Target, a Pseudomonadota (S)-ureidoglycine aminohydrolase cupin domain-containing protein (possibly one domain of it): MGVLNLKKLPEIAEDQLEDWGAVPEPIDSEPSLLRGLTLAENEDGSEVGVWTCTPGKWRRKIQDAEMCYFTHGSCTYTDEQGNVTEINAGDMVYFPAMSLGIWEIKEHSRNAYITYKSK

Starting binder, a 124-residue nanobody: QVQLVESGGGLVQPGGSLRLSCAASGFTFGYKNVGWFRQDPGKEREFVAALESGGDSAAYADSVKGRFTISRDNAKNTLYLQMNNPKPEDTAVYYCARAKHKFYSFTAPRFAYWGQGTQVTVSS

Co-folded model of the target and the binder:
Amino acid sequence: MGVLNLKKLPEIAEDQLEDWGAVPEPIDSEPSLLRGLTLAENEDGSEVGVWTCTPGKWRRKIQDAEMCYFTHGSCTYTDEQGNVTEINAGDMVYFPAMSLGIWEIKEHSRNAYITYKSK
Amino acid sequence: QVQLVESGGGLVQPGGSLRLSCAASGFTFGYKNVGWFRQDPGKEREFVAALESGGDSAAYADSVKGRFTISRDNAKNTLYLQMNNPKPEDTAVYYCARAKHKFYSFTAPRFAYWGQGTQVTVSS
Repeated sequence: MGVLNLKKLPEIAEDQLEDWGAVPEPIDSEPSLLRGLTLAENEDGSEVGVWTCTPGKWRRKIQDAEMCYFTHGSCTYTDEQGNVTEINAGDMVYFPAMSLGIWEIKEHSRNAYITYKSK
Repeated sequence: QVQLVESGGGLVQPGGSLRLSCAASGFTFGYKNVGWFRQDPGKEREFVAALESGGDSAAYADSVKGRFTISRDNAKNTLYLQMNNPKPEDTAVYYCARAKHKFYSFTAPRFAYWGQGTQVTVSS
């Protein structure tokens, strides 16, 4: 496997991203919709890719440690303790493994991500 | 790439037991959400059991609870379905499957990588 290059991430058209369907645990009656692209998936379970999400609130358990760099949008993640992390385009955010919380996607959002197993 | 190969199917008497195996390559079972499905000819695939990645949580269809057990052996990279006390209605082709992407839910499972299936026939 050679170097994989996803050029100009912010400019990738939505129809070049795969339809990943509705978010798994929506709070709103019309669920947020996901699109994404897995750039690399390794045997150790690590994964690199992109995901986008339409506006809405949904519950998300983040099982693996995950770093996200947001190229578009505006959202919040509220953890179990009520701590609110405000996220905007240009932000890099890190989630420890087994983070539990609620996404509120305020504007259509896009990020690059890496997940990995932490111990 | 991701490949799944089922084995262990065959003819079994009611009340007996059978263990299905699924060998994987291209990923490690402990790192992905995985499960077993079954299908009769002309019908949609039916959920049987699933294991969550990174933990030991399992979910079962009501029709198999208490009789079937899903498990994995990470050293052999193999998923199992132990079928105890099978009934004629358990006759089906059984498929091993892996989730498509990281956004996972037992209530709305999205499995994309499938094996070729293994036939289980429970005699009357």

The target site combined a largely aromatic patch (Trp20, Leu34, Trp51, Trp58, Tyr113), a loop carrying Pro24, and an acidic stretch from Glu41 to Glu47. Target Arg60, Lys61, Gln63, Asp64, Glu66 and Lys117 offered further polar groups. Numbering ran sequentially along each chain and followed no antibody scheme.

All structures and binding outcomes here were computed, and none came from an assay. Each mutant was built from, and compared with, the best binder so far, called the parent sequence.

The pair p.His101Asn and p.Ser105Asn was predicted to enhance affinity greatly over the starting sequence. Both lay in CDR3. Binder residue 101 rested against target Trp20 before and after, while Asn105 kept the serine's contact with target Pro24 and added a hydrogen bond to its backbone. The longer amide plausibly reached a partner that serine could not, although neither substitution was tested alone. This mutant became the parent sequence.

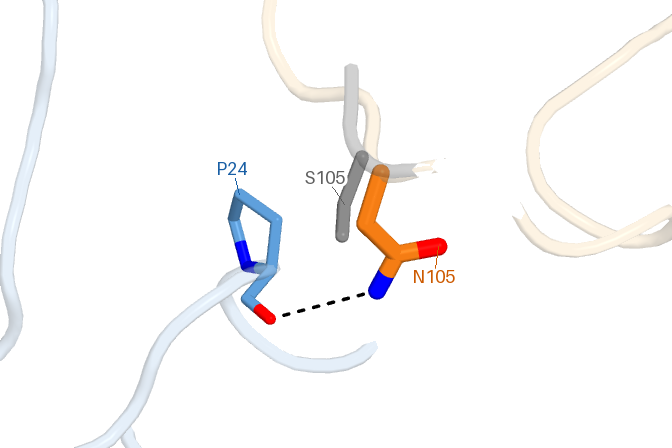
Binder p.Ser105Asn beside target Pro24, with the old side chain in gray, the new one in orange and the target in blue. Each close-up shows one of several predicted models, with close polar atoms joined by dashes; the discussion ignores those that don't recur across predictions.

What p.Tyr31His, p.Lys32Tyr and p.Gly55Ser did to predicted binding was reduce it sharply. The mutant could not be placed reliably on the target. In the parent's CDR1, Tyr31 had lain against target Asp44, Gly45 and Lys117, and Lys32 had formed salt bridges with target Glu41 and Glu47. Gly55 in CDR2 had no stable contact. Removing a positive charge from beside the acidic stretch was one likely cause.

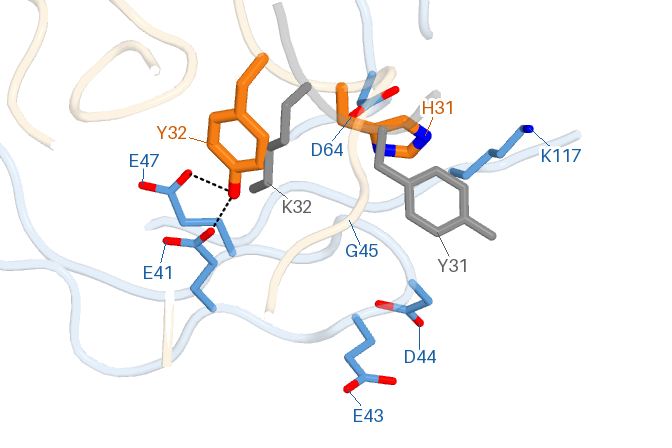
Binder p.Tyr31His and p.Lys32Tyr with target Glu41, Asp44, Gly45, Glu47 and Lys117.

The combination p.Ser53Arg, p.Lys102Ser and p.Phe103Tyr was best read as a downgrade to modelled binding. In CDR2, Arg53 turned a glancing contact into hydrogen bonding with target Gln63 and a salt bridge with target Asp64, but approached the like-charged target Lys117. In CDR3, Ser102 gave up the lysine's salt bridge to target Glu66, while Tyr103 hydrogen-bonded to target Trp51 and Glu66 and left target Pro24 and Trp58. The binder shifted, suggesting that the new polar bonds came at the expense of fit.

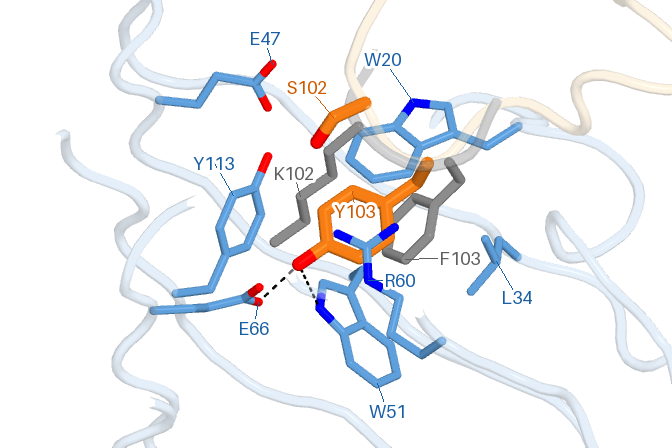
Binder p.Phe103Tyr and p.Lys102Ser with target Trp20, Glu47, Trp51, Arg60 and Glu66.

Compared with the parent sequence, p.Lys32Tyr with p.Ala108Pro was predicted to reduce affinity greatly. No dependable complex emerged. A neutral tyrosine could not replace the salt bridges from binder Lys32 to target Glu41 and Glu47. Binder Ala108 had made no lasting contact, but proline may also have distorted CDR3.

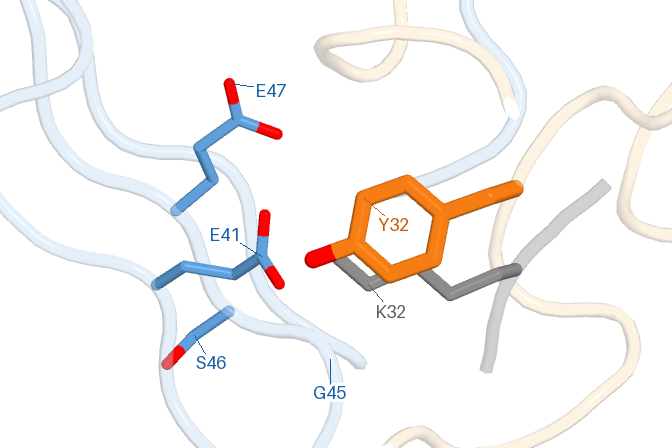
Binder p.Lys32Tyr with target Glu41, Gly45, Ser46 and Glu47.

The computed effect of p.Asn101His, p.Asn105Asp and p.Arg110Gly, all in CDR3, was to weaken binding severely. Binder His101 stayed on target Trp20 and bonded to its backbone. Binder Asp105, however, lost the hydrogen bond to target Pro24, as expected when a carboxylate replaces an amide donor facing a backbone carbonyl. Binder Gly110 lost the arginine's hold on target Ala22 and Pro24, and some CDR1 contacts went too. The damage may have been shared among these losses.

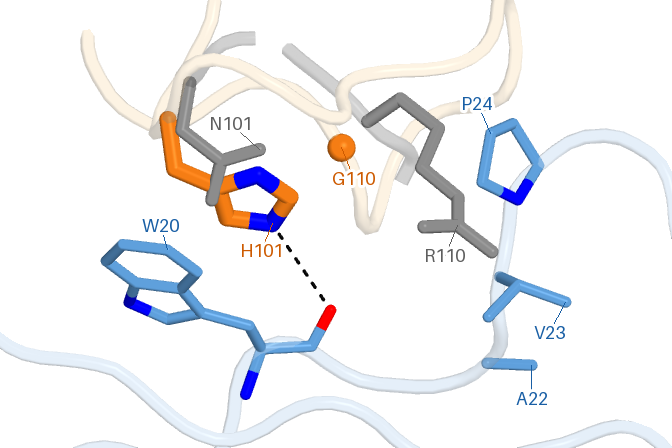
Binder p.Arg110Gly and p.Asn101His with target Trp20, Ala22, Val23 and Pro24.

Together, p.Ser53Arg and p.Lys102Leu amounted to a predicted downgrade. Binder Arg53 again engaged target Gln63 and Asp64. Binder Leu102 lay against target Trp20 and Tyr113 without the lysine's salt bridge, and the backbone of binder Tyr31 lost its bond to target Lys117. These mixed changes did not show which substitution was responsible.

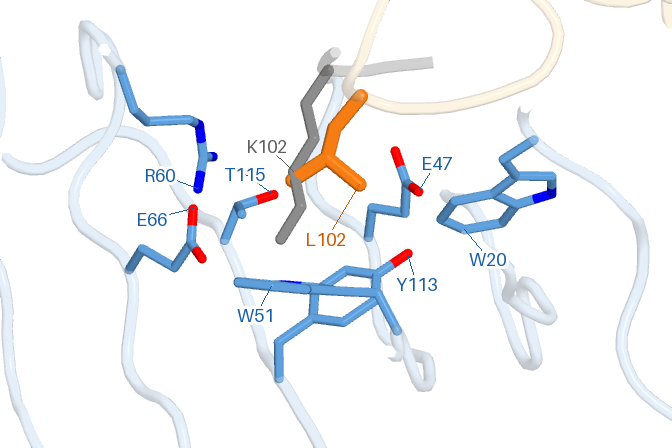
Binder p.Lys102Leu with target Trp20, Trp51, Arg60, Glu66 and Tyr113.

The mutant carrying p.Gly54Asn, p.Arg98Glu and p.Phe103Tyr was predicted to have far lower affinity than the parent sequence. Its position on the target was unresolved. Binder Arg98 in CDR3 had paired with target Glu41, so reversing its charge probably turned attraction into repulsion. Binder Tyr103 also brought a hydroxyl to a position that had faced the aromatic patch, whereas binder Gly54 had no regular contact to lose.

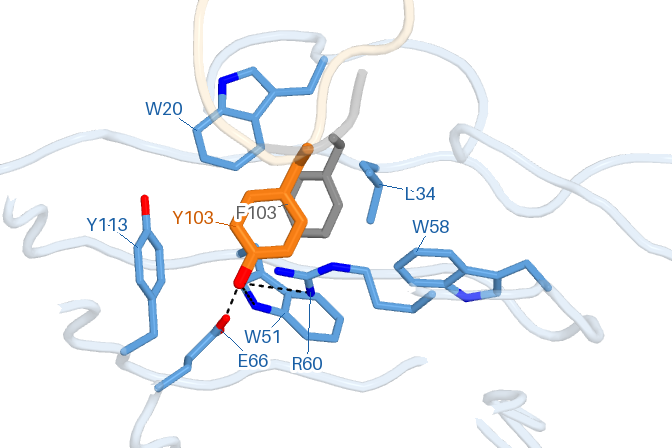
Binder p.Phe103Tyr with target Trp20, Leu34, Trp51, Trp58 and Arg60.

What p.Tyr31His with p.Lys102Met did to predicted binding was improve it. Binder His31 kept the tyrosine's contacts and added hydrogen bonds to the backbone of target Glu43 and Asp44, while neighbouring Lys32 gained one to target Gly45. Binder Met102 stayed on target Tyr113, shedding both the salt bridge to target Glu66 and the like-charge encounter with target Arg60. A compact polar ring and a flexible neutral chain seemed to suit these surroundings, though their contributions were not separated. Both entered the parent sequence.

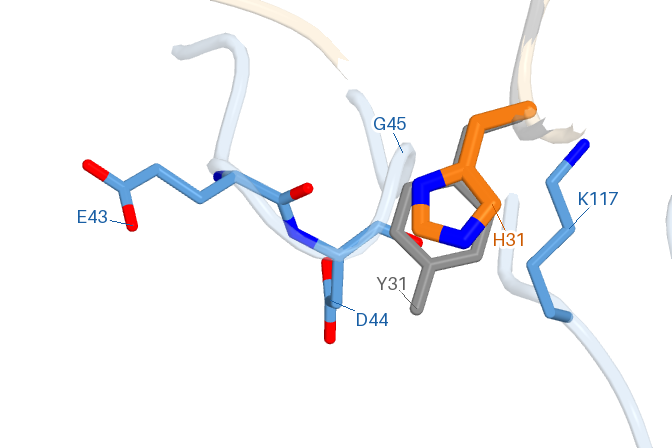
Binder p.Tyr31His with target Glu43, Asp44, Gly45 and Lys117.

The pair p.Glu52His and p.Phe103Tyr counted as a large downgrade to computed binding. In CDR2, His52 still touched target Lys61 but lacked the glutamate's salt bridge. Binder Tyr103 again hydrogen-bonded to target Trp51 and Glu66, this time leaving target Pro24 and Arg60. The binder moved, losing CDR1 bonds to target Gln63 and Lys117. This repeated shift suggested that satisfying the hydroxyl pulled the ring out of its seat.

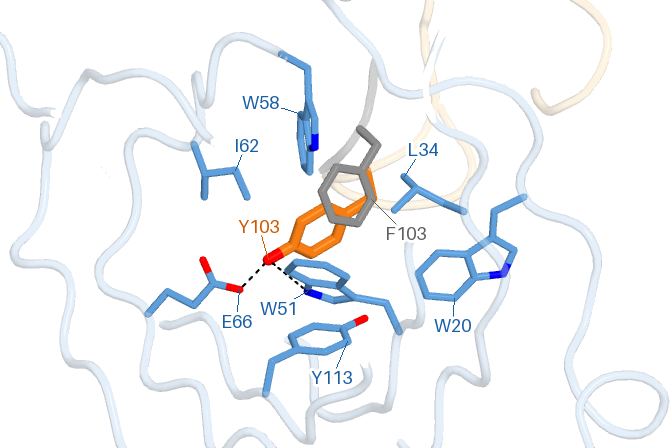
Binder p.Phe103Tyr with target Trp20, Trp51, Trp58, Ile62, Glu66 and Tyr113.

Against the parent sequence, p.Lys32Arg, p.Phe103Gln and p.Asn105Phe were predicted to cut affinity steeply. With no trustworthy pose, only the old contacts offered clues. Binder Gln103 lacked the ring that had nestled among the target's tryptophans, and binder Phe105 had no side-chain donor for the backbone of target Pro24. Binder Arg32 conserved the charge, but whether it was tolerated remained unknown.

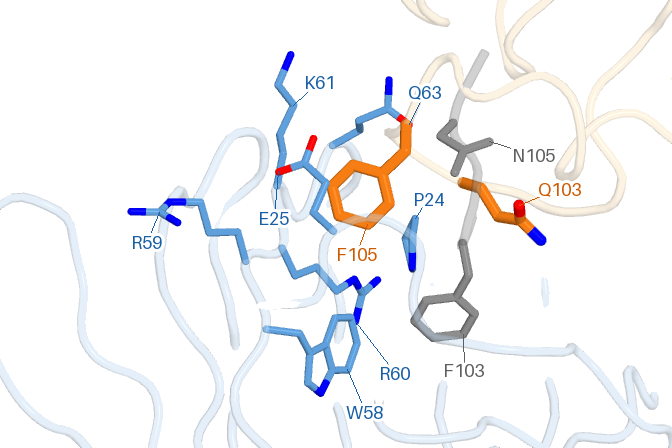
Binder p.Phe103Gln and p.Asn105Phe, laid onto the parent's pose, with target Pro24, Trp58, Arg60 and Gln63.

The modelled effect of p.Lys32Tyr, p.Asn101Ser and p.Arg110Tyr was to reduce binding greatly. No convincing arrangement was found. In the parent, Lys32 had paired with target Glu47, Asn101 had touched target Trp20, and Arg110 had bonded to the backbone of target Ala22. Loss of the lysine was again a suspect, though not an isolated one.

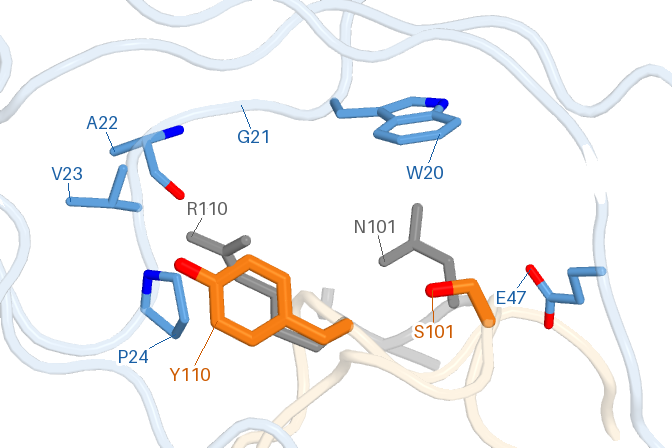
Binder p.Arg110Tyr and p.Asn101Ser, laid onto the parent's pose, with target Trp20, Ala22, Pro24 and Glu47.

The pair p.Gly55Ser and p.Arg110Tyr was best read as roughly neutral for predicted binding. Binder Ser55, like the glycine, found no steady partner. Binder Tyr110 kept the hydrogen bond to target Ala22 and added packing against target Pro24, perhaps offset by a lost salt bridge between binder Lys100 and target Glu18. Tyrosine thus appeared tolerable here, but the parent sequence was retained.

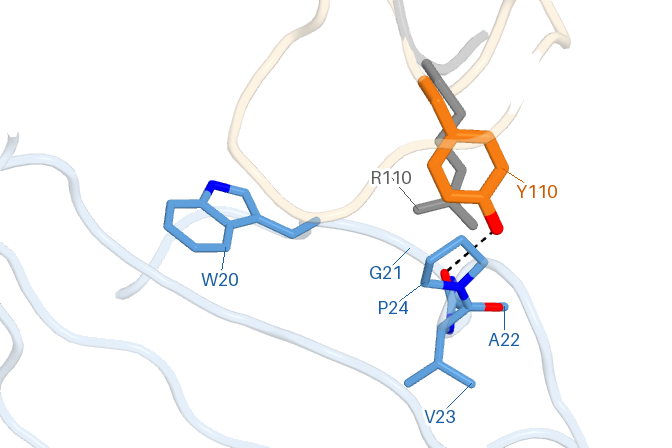
Binder p.Arg110Tyr with target Trp20 through Pro24.

The set p.Lys32Tyr, p.Gly54Asp and p.Arg110Tyr was predicted to leave affinity far below that of the parent sequence. Like every mutant bearing Tyr32, it gave no reliable complex. Since binder Tyr110 had just been tolerated, suspicion fell on the missing salt bridge to target Glu47, or on the new charge in CDR2.

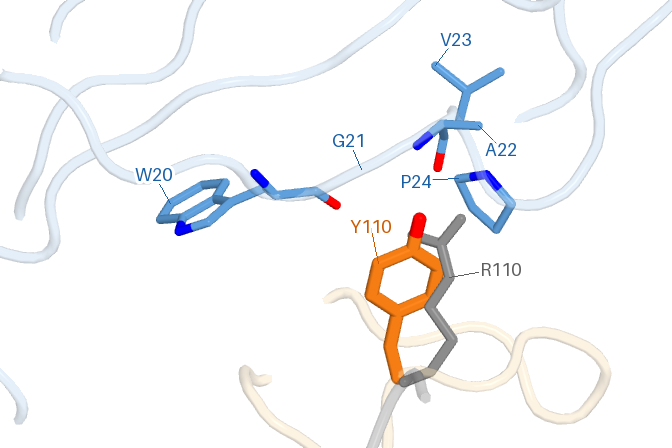
Binder p.Arg110Tyr, laid onto the parent's pose, with target Trp20 through Pro24.

What p.Phe29Leu, p.Gly54Asp and p.Arg110Tyr did to computed binding was improve it. Where glycine had been unengaged, binder Asp54 formed a salt bridge with target Lys61 and touched target Met98. Binder Tyr110 held target Ala22 and Pro24, and binder Met102 reached target Trp51, although the Lys100 salt bridge and some CDR1 hydrogen bonds were lost. Residue 29 in CDR1 had no stable contact in either form. The new charge pair was an attractive explanation, but an indirect effect of binder Leu29 remained possible. The contrast with the preceding mutant further implicated p.Lys32Tyr in that loss. Leu29, Asp54 and Tyr110 joined the parent sequence.

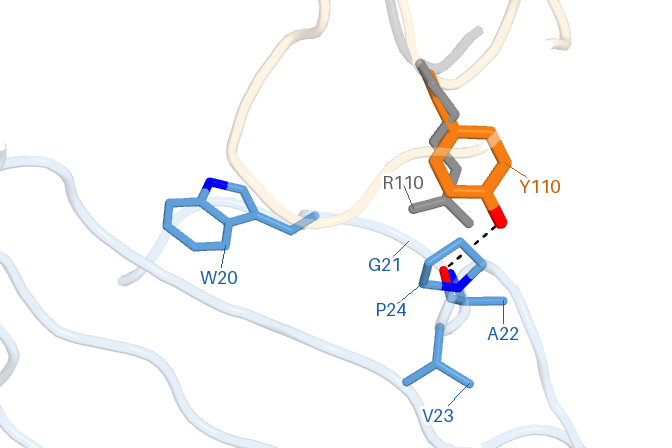
Binder p.Arg110Tyr with target Trp20, Gly21, Ala22, Val23 and Pro24.

Together, p.Phe27Tyr and p.Tyr110Pro represented a large predicted downgrade. In CDR1, Tyr27 settled against target Glu41, which phenylalanine had only grazed, but in CDR3 Pro110 let go of target Ala22 and Pro24. Binder His31 also lost its hydrogen bonds to target Glu43, Gly45 and Lys117. New CDR2 backbone bonds to target Gln63 apparently could not compensate. Proline, short and without a donor, was probably a poor match for the target's exposed backbone.

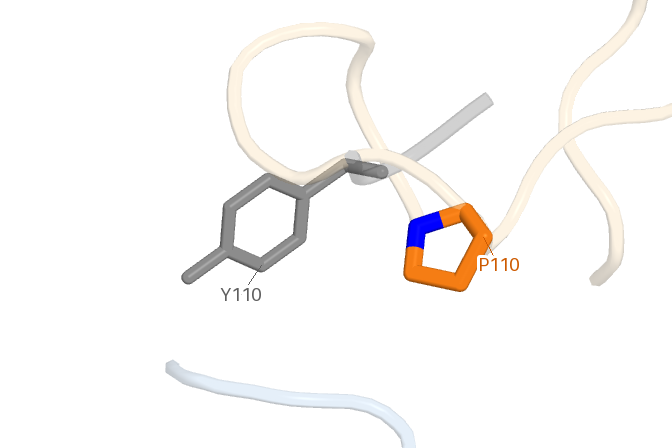
Binder p.Tyr110Pro, with the old binder laid onto the new pose and no target residue near enough to draw.

Relative to the parent sequence, p.His31Asp, p.Lys32His and p.Arg98Asn were predicted to reduce affinity greatly. The binder had no well-defined placement. These substitutions removed the positive side chains that had paired with target Glu41 and Glu47, and put an acid where histidine had met target Glu43 and Asp44. Lost attraction and added repulsion probably acted together.

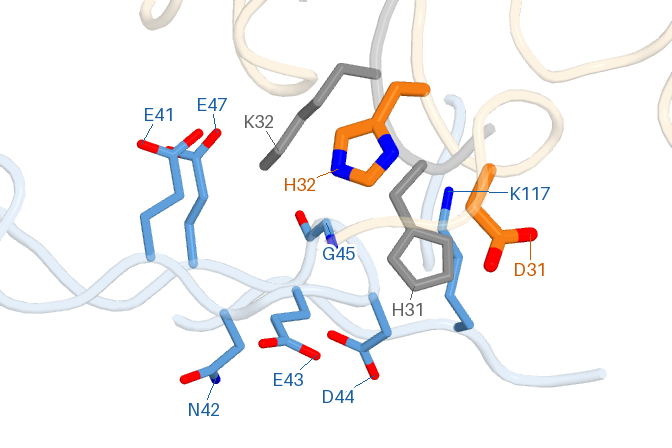
Binder p.His31Asp and p.Lys32His with target Glu41, Glu43, Asp44, Glu47 and Lys117.

The best design overall carried p.Phe29Leu, p.Tyr31His, p.Gly54Asp, p.His101Asn, p.Lys102Met, p.Ser105Asn and p.Arg110Tyr. It was predicted to bind far better than the starting nanobody, with a confidently modelled interface.

Final sequence: QVQLVESGGGLVQPGGSLRLSCAASGFTLGHKNVGWFRQDPGKEREFVAALESDGDSAAYADSVKGRFTISRDNAKNTLYLQMNNPKPEDTAVYYCARAKNMFYNFTAPYFAYWGQGTQVTVSS

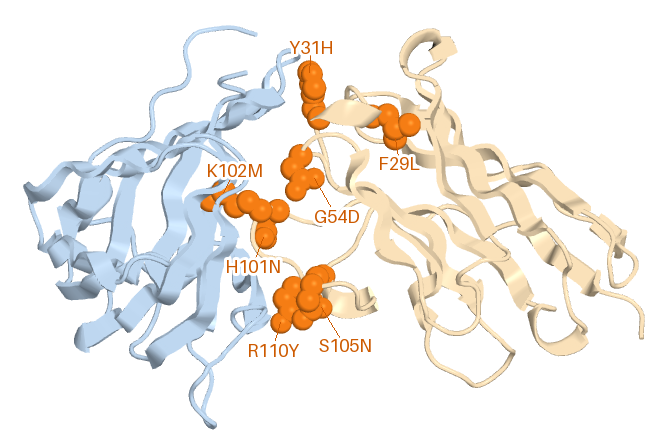
The whole final complex, with the target in pale blue, the binder in pale orange and side chains differing from the start as orange spheres.

The predictions favored a binder that matched the target's charges locally: Lys32 and Arg98 facing the acidic stretch, and Glu52 and Asp54 facing target Lys61. At the aromatic patch they favored nonpolar side chains, with binder Phe103 among the tryptophans and Met102 against target Trp51 and Tyr113. Around these, they preferred side chains able to hydrogen-bond to the target's backbone: binder His31 at target Glu43 and Gly45, Asn105 at target Pro24, and tyrosine or arginine at 110 for target Ala22. Binder Asn33 and Tyr104, never varied, bonded to target Gln63.

The predictions disfavored mutants that removed the positive charge at binder position 32 or 98, put tyrosine or glutamine at 103, lost the donor at 105, placed glycine or proline at 110, or carried arginine at 53. Because substitutions always came in groups, each of these preferences remained an inference. New polar contacts were not enough in themselves, and the favored designs added them while keeping the charge pairing at the acidic stretch and the aromatic packing in place.